# Changing a minibinder against a Mycoplasmatota methyltransferase

The target is a class I SAM-dependent methyltransferase from Mycoplasmatota.

Target sequence: MNDEYLKLKDFWNNHFKDSKSDEVLGKWVEDENFNRTVKKYIKEGSKVLEFGSGRGWGLIELGYTVNIEEGIGIDQSINAVNTCNQTIEASKIKNLKFIVGDENTLDNYIDYFDAVLTVNTFDVITDEALENVILSCKKVLKNDGYLLVSINPDFPLSFFEEKGFQIKNDCIYRDNIFRSNNKTNDEWIEYLSQHFEFIEFVTFALSEMEKTYPRRMFVFKKV

Starting binder sequence: GILELANQAIDLLEEMKKGVPEDTQDAIDDVIEALEKFMDKFIEKGEDTGNKQVKEKFADFLGEMNFLHLNYEVDEDLVRKVDSKAKQISRLLN

Backbone model:
């Protein structure tokens, strides 16, 4: 592992160090585009992976939106995974589990999942790691399965510059730690289309604050 | 009335300035200035000329807060408080 990868892993695990698990009693996302998209591409009784699950809100919310058979969340941060497993225990959710892992863990799940969800993951890992993750996600997804990719908003570069981030090529850095890939919508579609068939793009917002710069979601299909 | 709603929005914005970063306080001040200009035009002309500039400045402030939130530059408690007041202000502006 190189130093950049180790620094990024430490950053995220430290980010989740003080995460708190709260009971989640049901759906909370009201956004029509999010709800329509999940219902359209995630079928009842399906097996779903969330890669880079963080605090687990994506997979947990998906499980309240569609009655899936099994959901597995994978994250490199033990703090994130512990928070997620405490949350689902407190919430009495029985069809989800969260495990510590990376793209190599996916080797145990070849052709296993009907859908793969990623939330704020492809844009916050290094380019080298991203290609490996994409290939691993492709291997675990069944033919005709769907990949749902949520990426942070396309914020103006001036916001990053004004807050002391450094921009090198398409990459954003803070305090010498890689933070994100700053790809446009067309660049994300072009890149992921090398591996999957592009289906549609939507935006969604989780709160009033997010409405000006909403989150991006790209739907792809394994063909 | 319209002037009372605008003053209520200003009060909420002034309260919100506590706890947000200094650069974000400037964005709130821009919203307050736009509201004051809207009120001056209403008083001068006796008609509602629309609050488009207020909404634009408010959207700018919300965008900056969202950036800080999604890049982990502010804590979750501040984000929840700002979002709650933002909902109230949005209702007053519509």
């Amino acid at each position: 592992m190189n130093d950049e990868y180790l620094k990024l892993k430490d950053f995220w695990n430290n980010h989740f160090k003080d995460s708190k698990s709260d009971e989640v009693l049901g759906k909370w996302v009201e956004d029509e585009n999010f709800n329509r998209t999940v219902k359209k591409y995630i079928k009842e009784g399906s097996k779903v992976l969330e890669f880079g699950s963080g605090r687990g809100w994506g997979l947990i919310e998906l499980g309240y939106t569609v009655n899936i058979e099994e959901g597995i969340g994978i994250d490199q941060s033990i703090n994130a995974v512990n928070t997620c497993n405490q949350t689902i225990e407190a919430s009495k959710i029985k069809n989800l589990k969260f495990i510590v892992g990376d793209e190599n863990t996916l080797d145990n799940y070849i052709d296993y999942f009907d859908a793969v969800l990623t939330v704020n993951t492809f844009d916050v890992i290094t380019d080298e790691a991203l290609e490996n993750v994409i290939l691993s996600c492709k291997k675990v997804l069944k033919n005709d399965g769907y990949l749902l990719v949520s990426i942070n908003p396309d914020f103006p570069l001036s916001f990053f510059e004004e807050k002391g981030f450094q921009i090198k090529n398409d990459c954003i850095y803070r305090d010498n730690i890689f933070r994100s890939n700053n790809k446009t919508n067309d660049e994300w579609i072009e890149y992921l289309s090398q591996h999957f068939e592009f289906i549609e793009f939507v935006t969604f917002a989780l709160s009033e604050m997010e409405k000006t710069y909403p989150r991006r979601m790209f739907v792809f299909k394994k063909v | 009335g319209i002037l009372e709603l605008a003053n209520q929005a200003i009060d909420l914005l002034e309260e919100m300035k506590k706890g947000v970063p200094e650069d974000t306080q400037d964005a709130i001040d821009d919203v307050i200035e736009a509201l004051e200009k809207f009120m001056d035009k209403f008083i001068e002309k006796g008609e509602d000329t629309g609050n488009k500039q207020v909404k634009e400045k408010f959207a700018d402030f919300l965008g900056e807060m969202n950036f800080l939130h999604l890049n982990y530059e502010v804590d979750e408690d501040l984000v929840r408080k700002v979002d709650s007041k933002a909902k109230q202000i949005s209702r007053l502006l519509n």

All structures and binding effects described here come from computed predictions, not from measurements.

## 1. Binder positions 62 and 73

Arginine in place of Leu62, together with isoleucine in place of Glu73, is predicted to make the binder far less potent than the incumbent, the best design so far, which here is the starting sequence.

Arg62 keeps leucine's contact with the target's Met209 and adds a salt bridge to its Glu208. Ile73 still lies against the target's Phe165 but cannot form glutamate's salt bridge with Arg174. The binder's Ala59 also loses a backbone hydrogen bond to the target's Thr212. Either change could be responsible, and neither is kept.

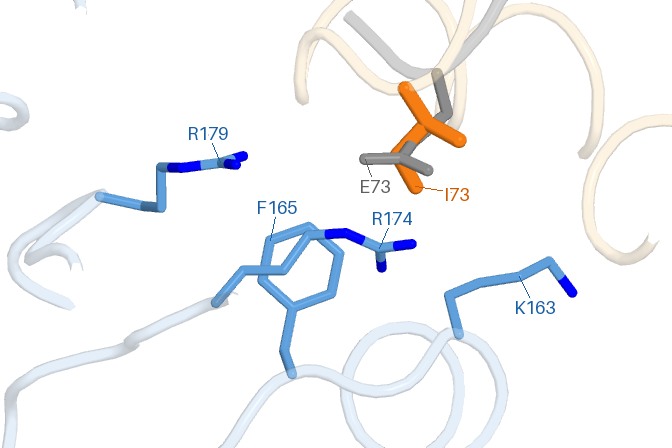
Isoleucine in place of Glu73 near the target's Phe165 and Arg174, with the old side chain gray, the new one orange and target residues blue. These views use one predicted model apiece and draw its polar contacts as dashes; the discussion ignores those that don't recur across predictions.

## 2. Binder positions 67 and 70

Leucine in place of Phe67 and alanine in place of Leu70 have no appreciable net effect on predicted binding.

Both positions lie on the binder's third helix. Leu67 reaches the same target residues as phenylalanine: Phe155, Phe159, Phe160, Phe165 and Lys163. The shorter Ala70 retains the target's Phe155 but loses Pro153. This largely aromatic patch seems to tolerate smaller nonpolar partners. The incumbent stays.

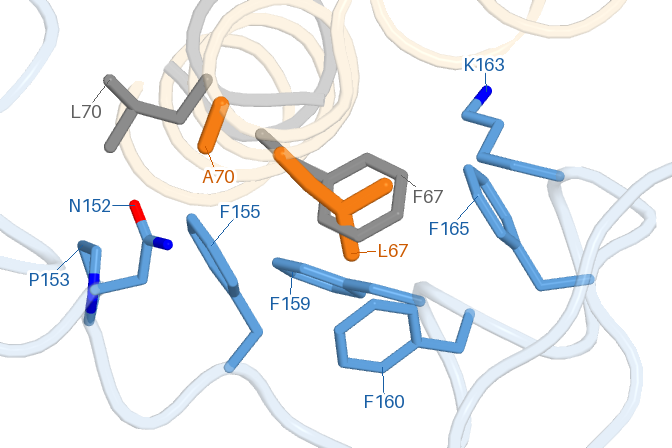
Leucine in place of Phe67 and alanine in place of Leu70, with the target's Pro153, Phe155, Phe159, Phe160 and Phe165.

## 3. Binder position 68

Should tyrosine be adopted in place of Leu68, the target is expected to be held about as tightly as before.

Either side chain rests against the target's Lys163, and the larger ring finds no further partner. Leu68 remains.

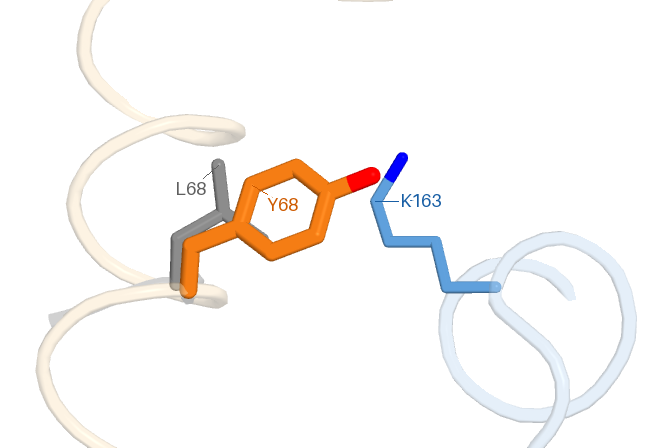
Tyrosine in place of Leu68 beside the target's Lys163.

## 4. Binder positions 23 and 90

The mutant with glutamine in place of Asp23 and lysine in place of Ser90 is predicted to bind about as tightly as the incumbent.

On the second helix, neutral Gln23 gives up aspartate's salt bridge to the target's Lys163. On the fourth, Lys90 replaces serine's hydrogen bond to the target's Glu208 with a salt bridge, though it also approaches the like-charged Lys211. Gains and losses may cancel. The pair is set aside.

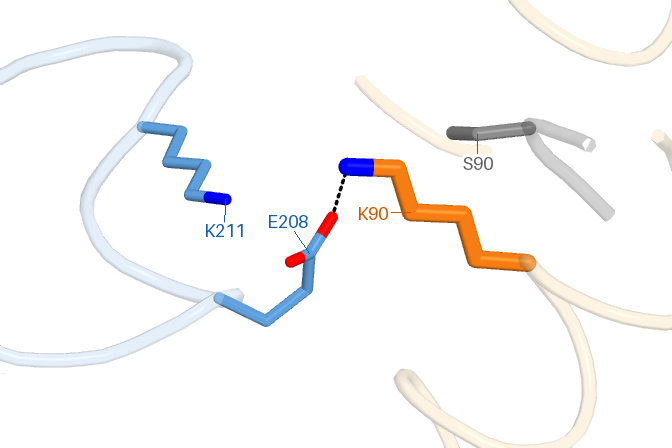
Lysine in place of Ser90, with the target's Glu208 and Lys211.

## 5. Binder positions 65 and 67

For glutamate in place of Met65 and tyrosine in place of Phe67, the computed verdict is far worse.

The mutant cannot be placed on the target with confidence, so its contacts are unknown. In the incumbent, Met65 touches the target's Met209 and Phe67 sits among the target's phenylalanines. A charge or a hydroxyl could be costly in such nonpolar surroundings, but this is conjecture. Both changes are dropped.

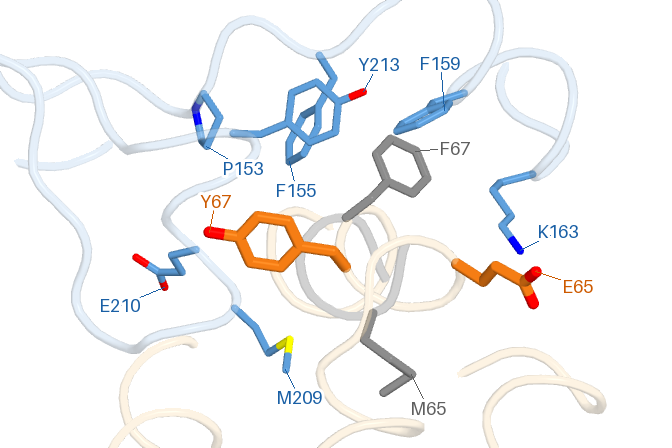
Tyrosine in place of Phe67 and glutamate in place of Met65, with the target's Phe155, Phe159 and Met209.

## 6. Binder positions 71 and 90

With tyrosine in place of Asn71 and lysine in place of Ser90, the binder is modelled to hold the target more tightly than the incumbent does.

Asn71 lay against only the target's Phe165. Tyr71 also reaches Phe155 and Phe160 and makes a backbone hydrogen bond with the target's Arg179. Lys90 again pairs with the target's Glu208. Meanwhile, the binder's Asp23 switches its salt bridge to the target's Arg174, and the binder's Asp30 takes over Lys163.

An aromatic ring among phenylalanines is a plausible source of the gain, although neither change is tested alone. Both enter the new incumbent.

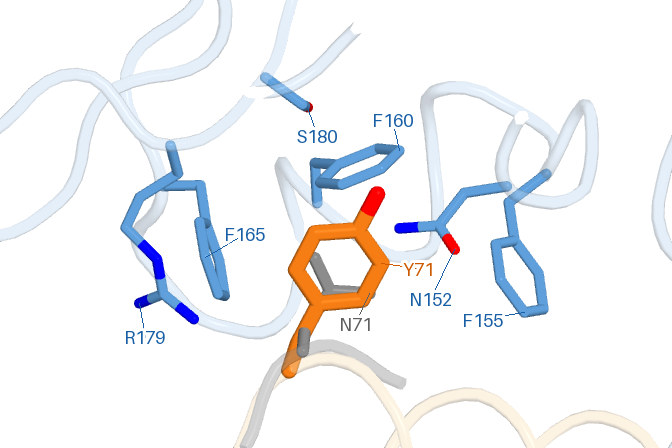
Tyrosine in place of Asn71, with the target's Phe155, Phe160, Phe165 and Arg179.

## 7. Binder position 70

Lysine in place of Leu70 may, by prediction, render the binder more potent than the incumbent.

Lysine's hydrocarbon stem preserves leucine's contacts with the target's Pro153 and Phe155, while its charged tip forms a salt bridge with Glu210. That pairing appears to outweigh the nearness of the target's positive Arg215. New hydrogen bonds may also help, joining the binder's Asn66 and Tyr71 to the target's Thr212 and Ser180, respectively. Lys70 is carried forward.

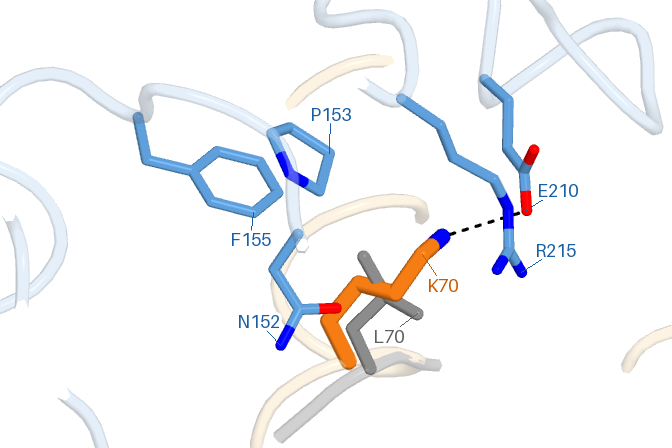
Lysine in place of Leu70, with the target's Pro153, Phe155, Glu210 and Arg215.

## 8. Binder positions 67, 70, 73 and 79

This mutant has methionine in place of Phe67, tyrosine in place of Lys70, tyrosine in place of Glu73 and aspartate in place of Val79. The predicted effect on binding is strongly unfavorable.

Met67 no longer reaches the target's Phe165, and Tyr70 forfeits the salt bridge to Glu210. Tyr73 still touches the target's His15, but without the hydrogen bond that glutamate makes in the incumbent. Asp79 hardly meets the target's Met209, which valine rested against. Each change gives something up, so the blame cannot be divided. None is kept.

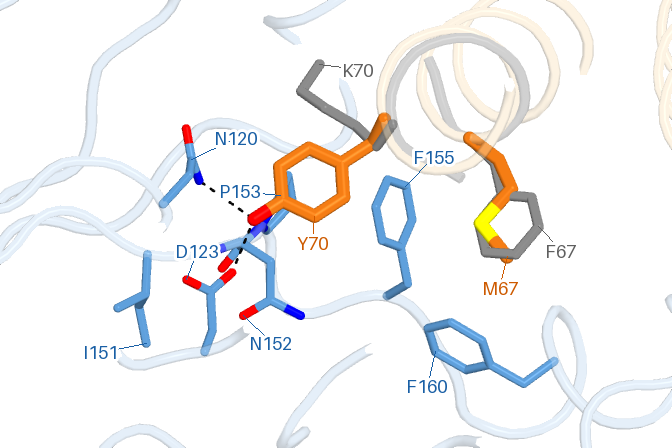
Tyrosine in place of Lys70 and methionine in place of Phe67, with the target's Pro153, Phe155 and Phe160.

## 9. Binder positions 23, 57, 63 and 70

Should the binder take glutamate in place of Asp23, alanine in place of Lys57, alanine in place of Gly63 and leucine in place of Lys70, the target is expected to be held more tightly.

Gly63 only grazed the target, whereas alanine's methyl group settles against the target's Phe159, Thr212 and Tyr213. Alanine also generally stabilizes a helix better than glycine. Glu23 keeps the salt bridge to the target's Arg174, and position 57 has no lasting contact in either form.

Leu70 surrenders the salt bridge to the target's Glu210, which now forms a hydrogen bond with the binder's His69. It also removes the positive charge near the target's Arg215. Ala63 is an attractive explanation, but the gain belongs to the whole set and does not show that leucine beats lysine. This mutant becomes the incumbent.

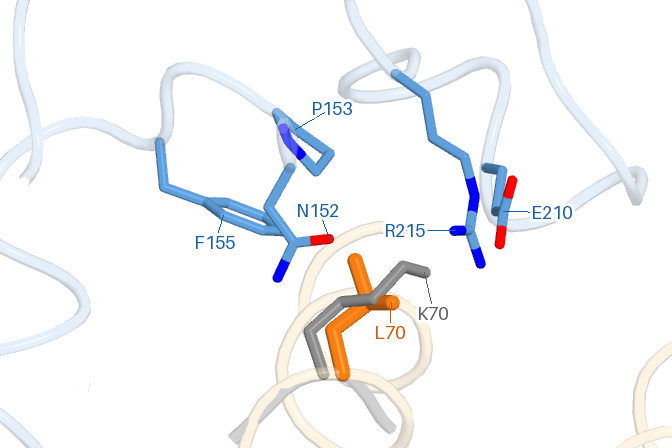
Leucine in place of Lys70, with the target's Pro153, Phe155, Glu210 and Arg215.

## 10. Binder positions 70 and 76

The mutant with glutamate in place of Leu70 and aspartate in place of Glu76 is predicted to bind less tightly than the incumbent.

Asp76 makes a salt bridge with the target's Arg55, which Glu76 scarcely reached. Glu70 retains the target's Pro153 and Phe155 and adds a hydrogen bond to Asn120, but it brings a negative charge near Asp123. The binder's His69 also loses its hold on the target's Met209 and Glu210. Repulsion and these losses may outweigh the new bonds. The incumbent is unchanged.

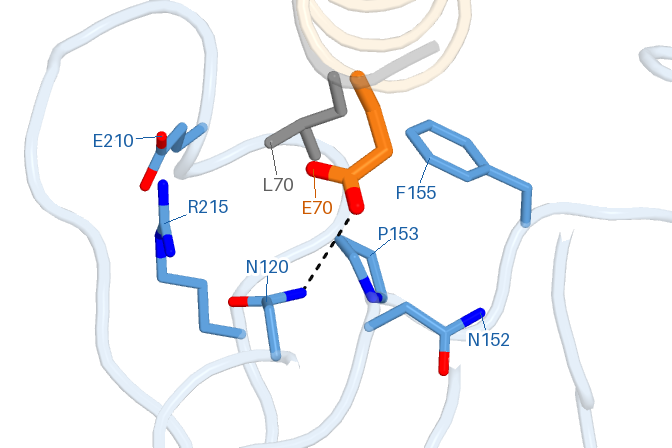
Glutamate in place of Leu70, with the target's Asn120, Pro153, Phe155 and Glu210.

## 11. Binder positions 67 and 76

Glutamate in place of Phe67, with glutamine in place of Glu76, is computed to be far worse for binding.

Glu67 loses the target's Phe160 and Phe165 and leaves a carboxylate against Phe155 and Phe159. Gln76 gives up only a marginal contact with the target's Arg55. Putting a charge in the aromatic patch is the likelier cause, since stripping water from a charged group is costly. Neither change is adopted.

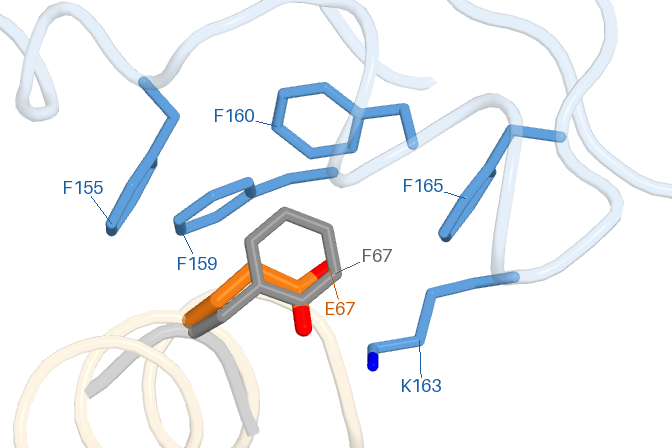
Glutamate in place of Phe67 among the target's Phe155, Phe159, Phe160 and Phe165.

## 12. Binder position 65

With phenylalanine in place of Met65, the binder is modelled to hold on about as tightly as the incumbent does.

The ring meets the target's Met209 just as methionine did, while the binder's Val79 and Lys87 lose contact with the target's Met209 and Glu208, respectively. Either nonpolar side chain seems to serve here. Met65 stays.

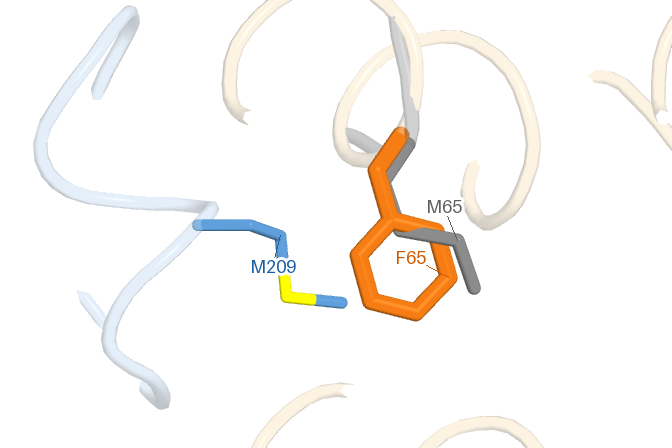
Phenylalanine in place of Met65 against the target's Met209.

## 13. Binder positions 65, 71, 76 and 80

Phenylalanine in place of Met65, leucine in place of Tyr71, glutamine in place of Glu76 and tyrosine in place of Arg80 are together predicted to render the binder far less potent.

Phe65 still touches the target's Met209, and Leu71 keeps tyrosine's contacts with Phe155 and Phe160. Positions 76 and 80 have little or no contact before or after. Elsewhere, the binder's Ala63 and Asn66 lose the target's Thr212, and the binder's Glu73 loses its hydrogen bond to His15.

Phe65 alone made little difference, which points toward the other changes or their combination, but the local contacts do not explain so large a drop. The set is discarded.

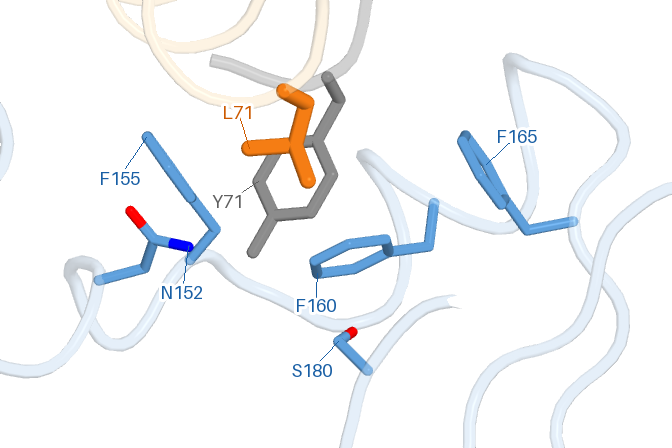
Leucine in place of Tyr71, with the target's Phe155, Phe160 and Phe165.

## 14. Binder position 83

Alanine in place of Asp83 has a strongly unfavorable predicted effect on binding.

From the fourth helix, Asp83 lies against the target's Ser207 and hydrogen-bonds to the backbone of Glu208 and Met209. Alanine cannot make these bonds and touches only Met209. The binder's Leu62, Ala63 and Asn66 all lose the target's Thr212 as well, suggesting that the aspartate anchors this whole stretch of the target. Asp83 is retained.

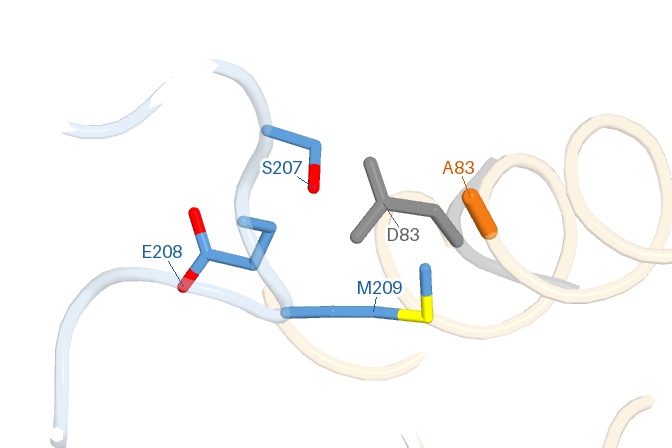
Alanine in place of Asp83, with the target's Ser207, Glu208 and Met209.

## 15. Binder position 90

Should arginine be adopted in place of Lys90, the target is expected to be held more weakly.

Both side chains lie against the target's Glu208 and form a salt bridge with it, so the local contacts offer no explanation. Farther away, the binder's Leu62 and Asn66 lose the target's Thr212, and the binder's His69 loses its hydrogen bond to Glu210. The bulkier tip may shift how the binder sits. Lys90 stays.

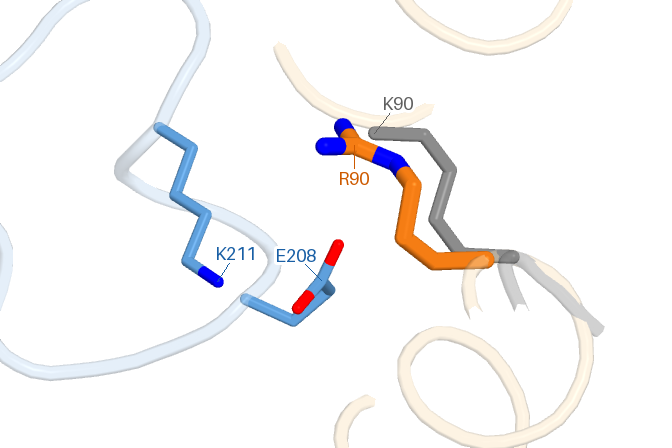
Arginine in place of Lys90, with the target's Glu208 and Lys211.

## The resulting design

Mutant 9 is the best overall, with a confidently modelled interface and far better predicted binding than the start. It differs from the starting binder by Glu23, Ala57, Ala63, Tyr71 and Lys90.

Final binder sequence: GILELANQAIDLLEEMKKGVPEETQDAIDDVIEALEKFMDKFIEKGEDTGNKQVKEAFADFLAEMNFLHLYYEVDEDLVRKVDSKAKQIKRLLN

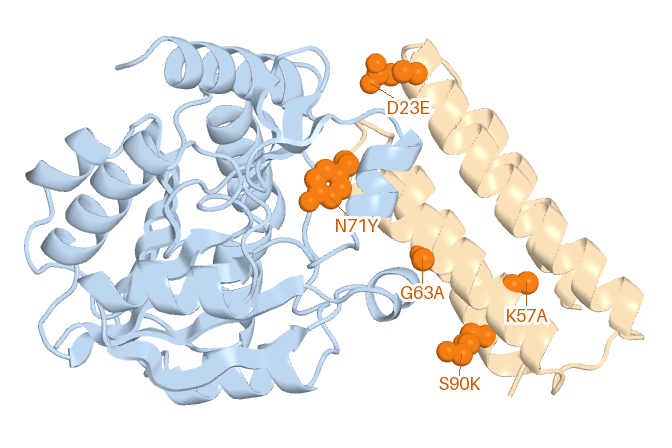
The final complex, with the target pale blue, the binder pale orange and side chains that differ from the start as orange spheres.

## What this target wants from a binder

The predictions favor nonpolar and aromatic side chains against the target's patch of Phe155, Phe159, Phe160 and Phe165. That means phenylalanine or perhaps leucine at binder position 67, tyrosine at 71 and a small alanine at 63, though the last two improved only alongside other changes. Position 70 suits a hydrocarbon chain against the target's Pro153 and Phe155, either leucine or a lysine that also reaches Glu210.

Along the target's Ser207 to Tyr213, the predictions favor Asp83 as an anchor to the backbone, with nonpolar binder residues at 62, 65 and 79 around the target's Met209. The best design also has Asn66 bonded to the target's Thr212, and salt bridges from Lys90, Glu23 and Asp30 to the target's Glu208, Arg174 and Lys163, respectively.

The predictions argue most directly against removing the Asp83 side chain or exchanging Lys90 for arginine. Acidic residues at binder positions 65, 67, 70 and 79 are also best avoided, although each was tried only in combination. An added salt bridge is no guarantee of tighter predicted binding, so check what a change costs across the rest of the interface.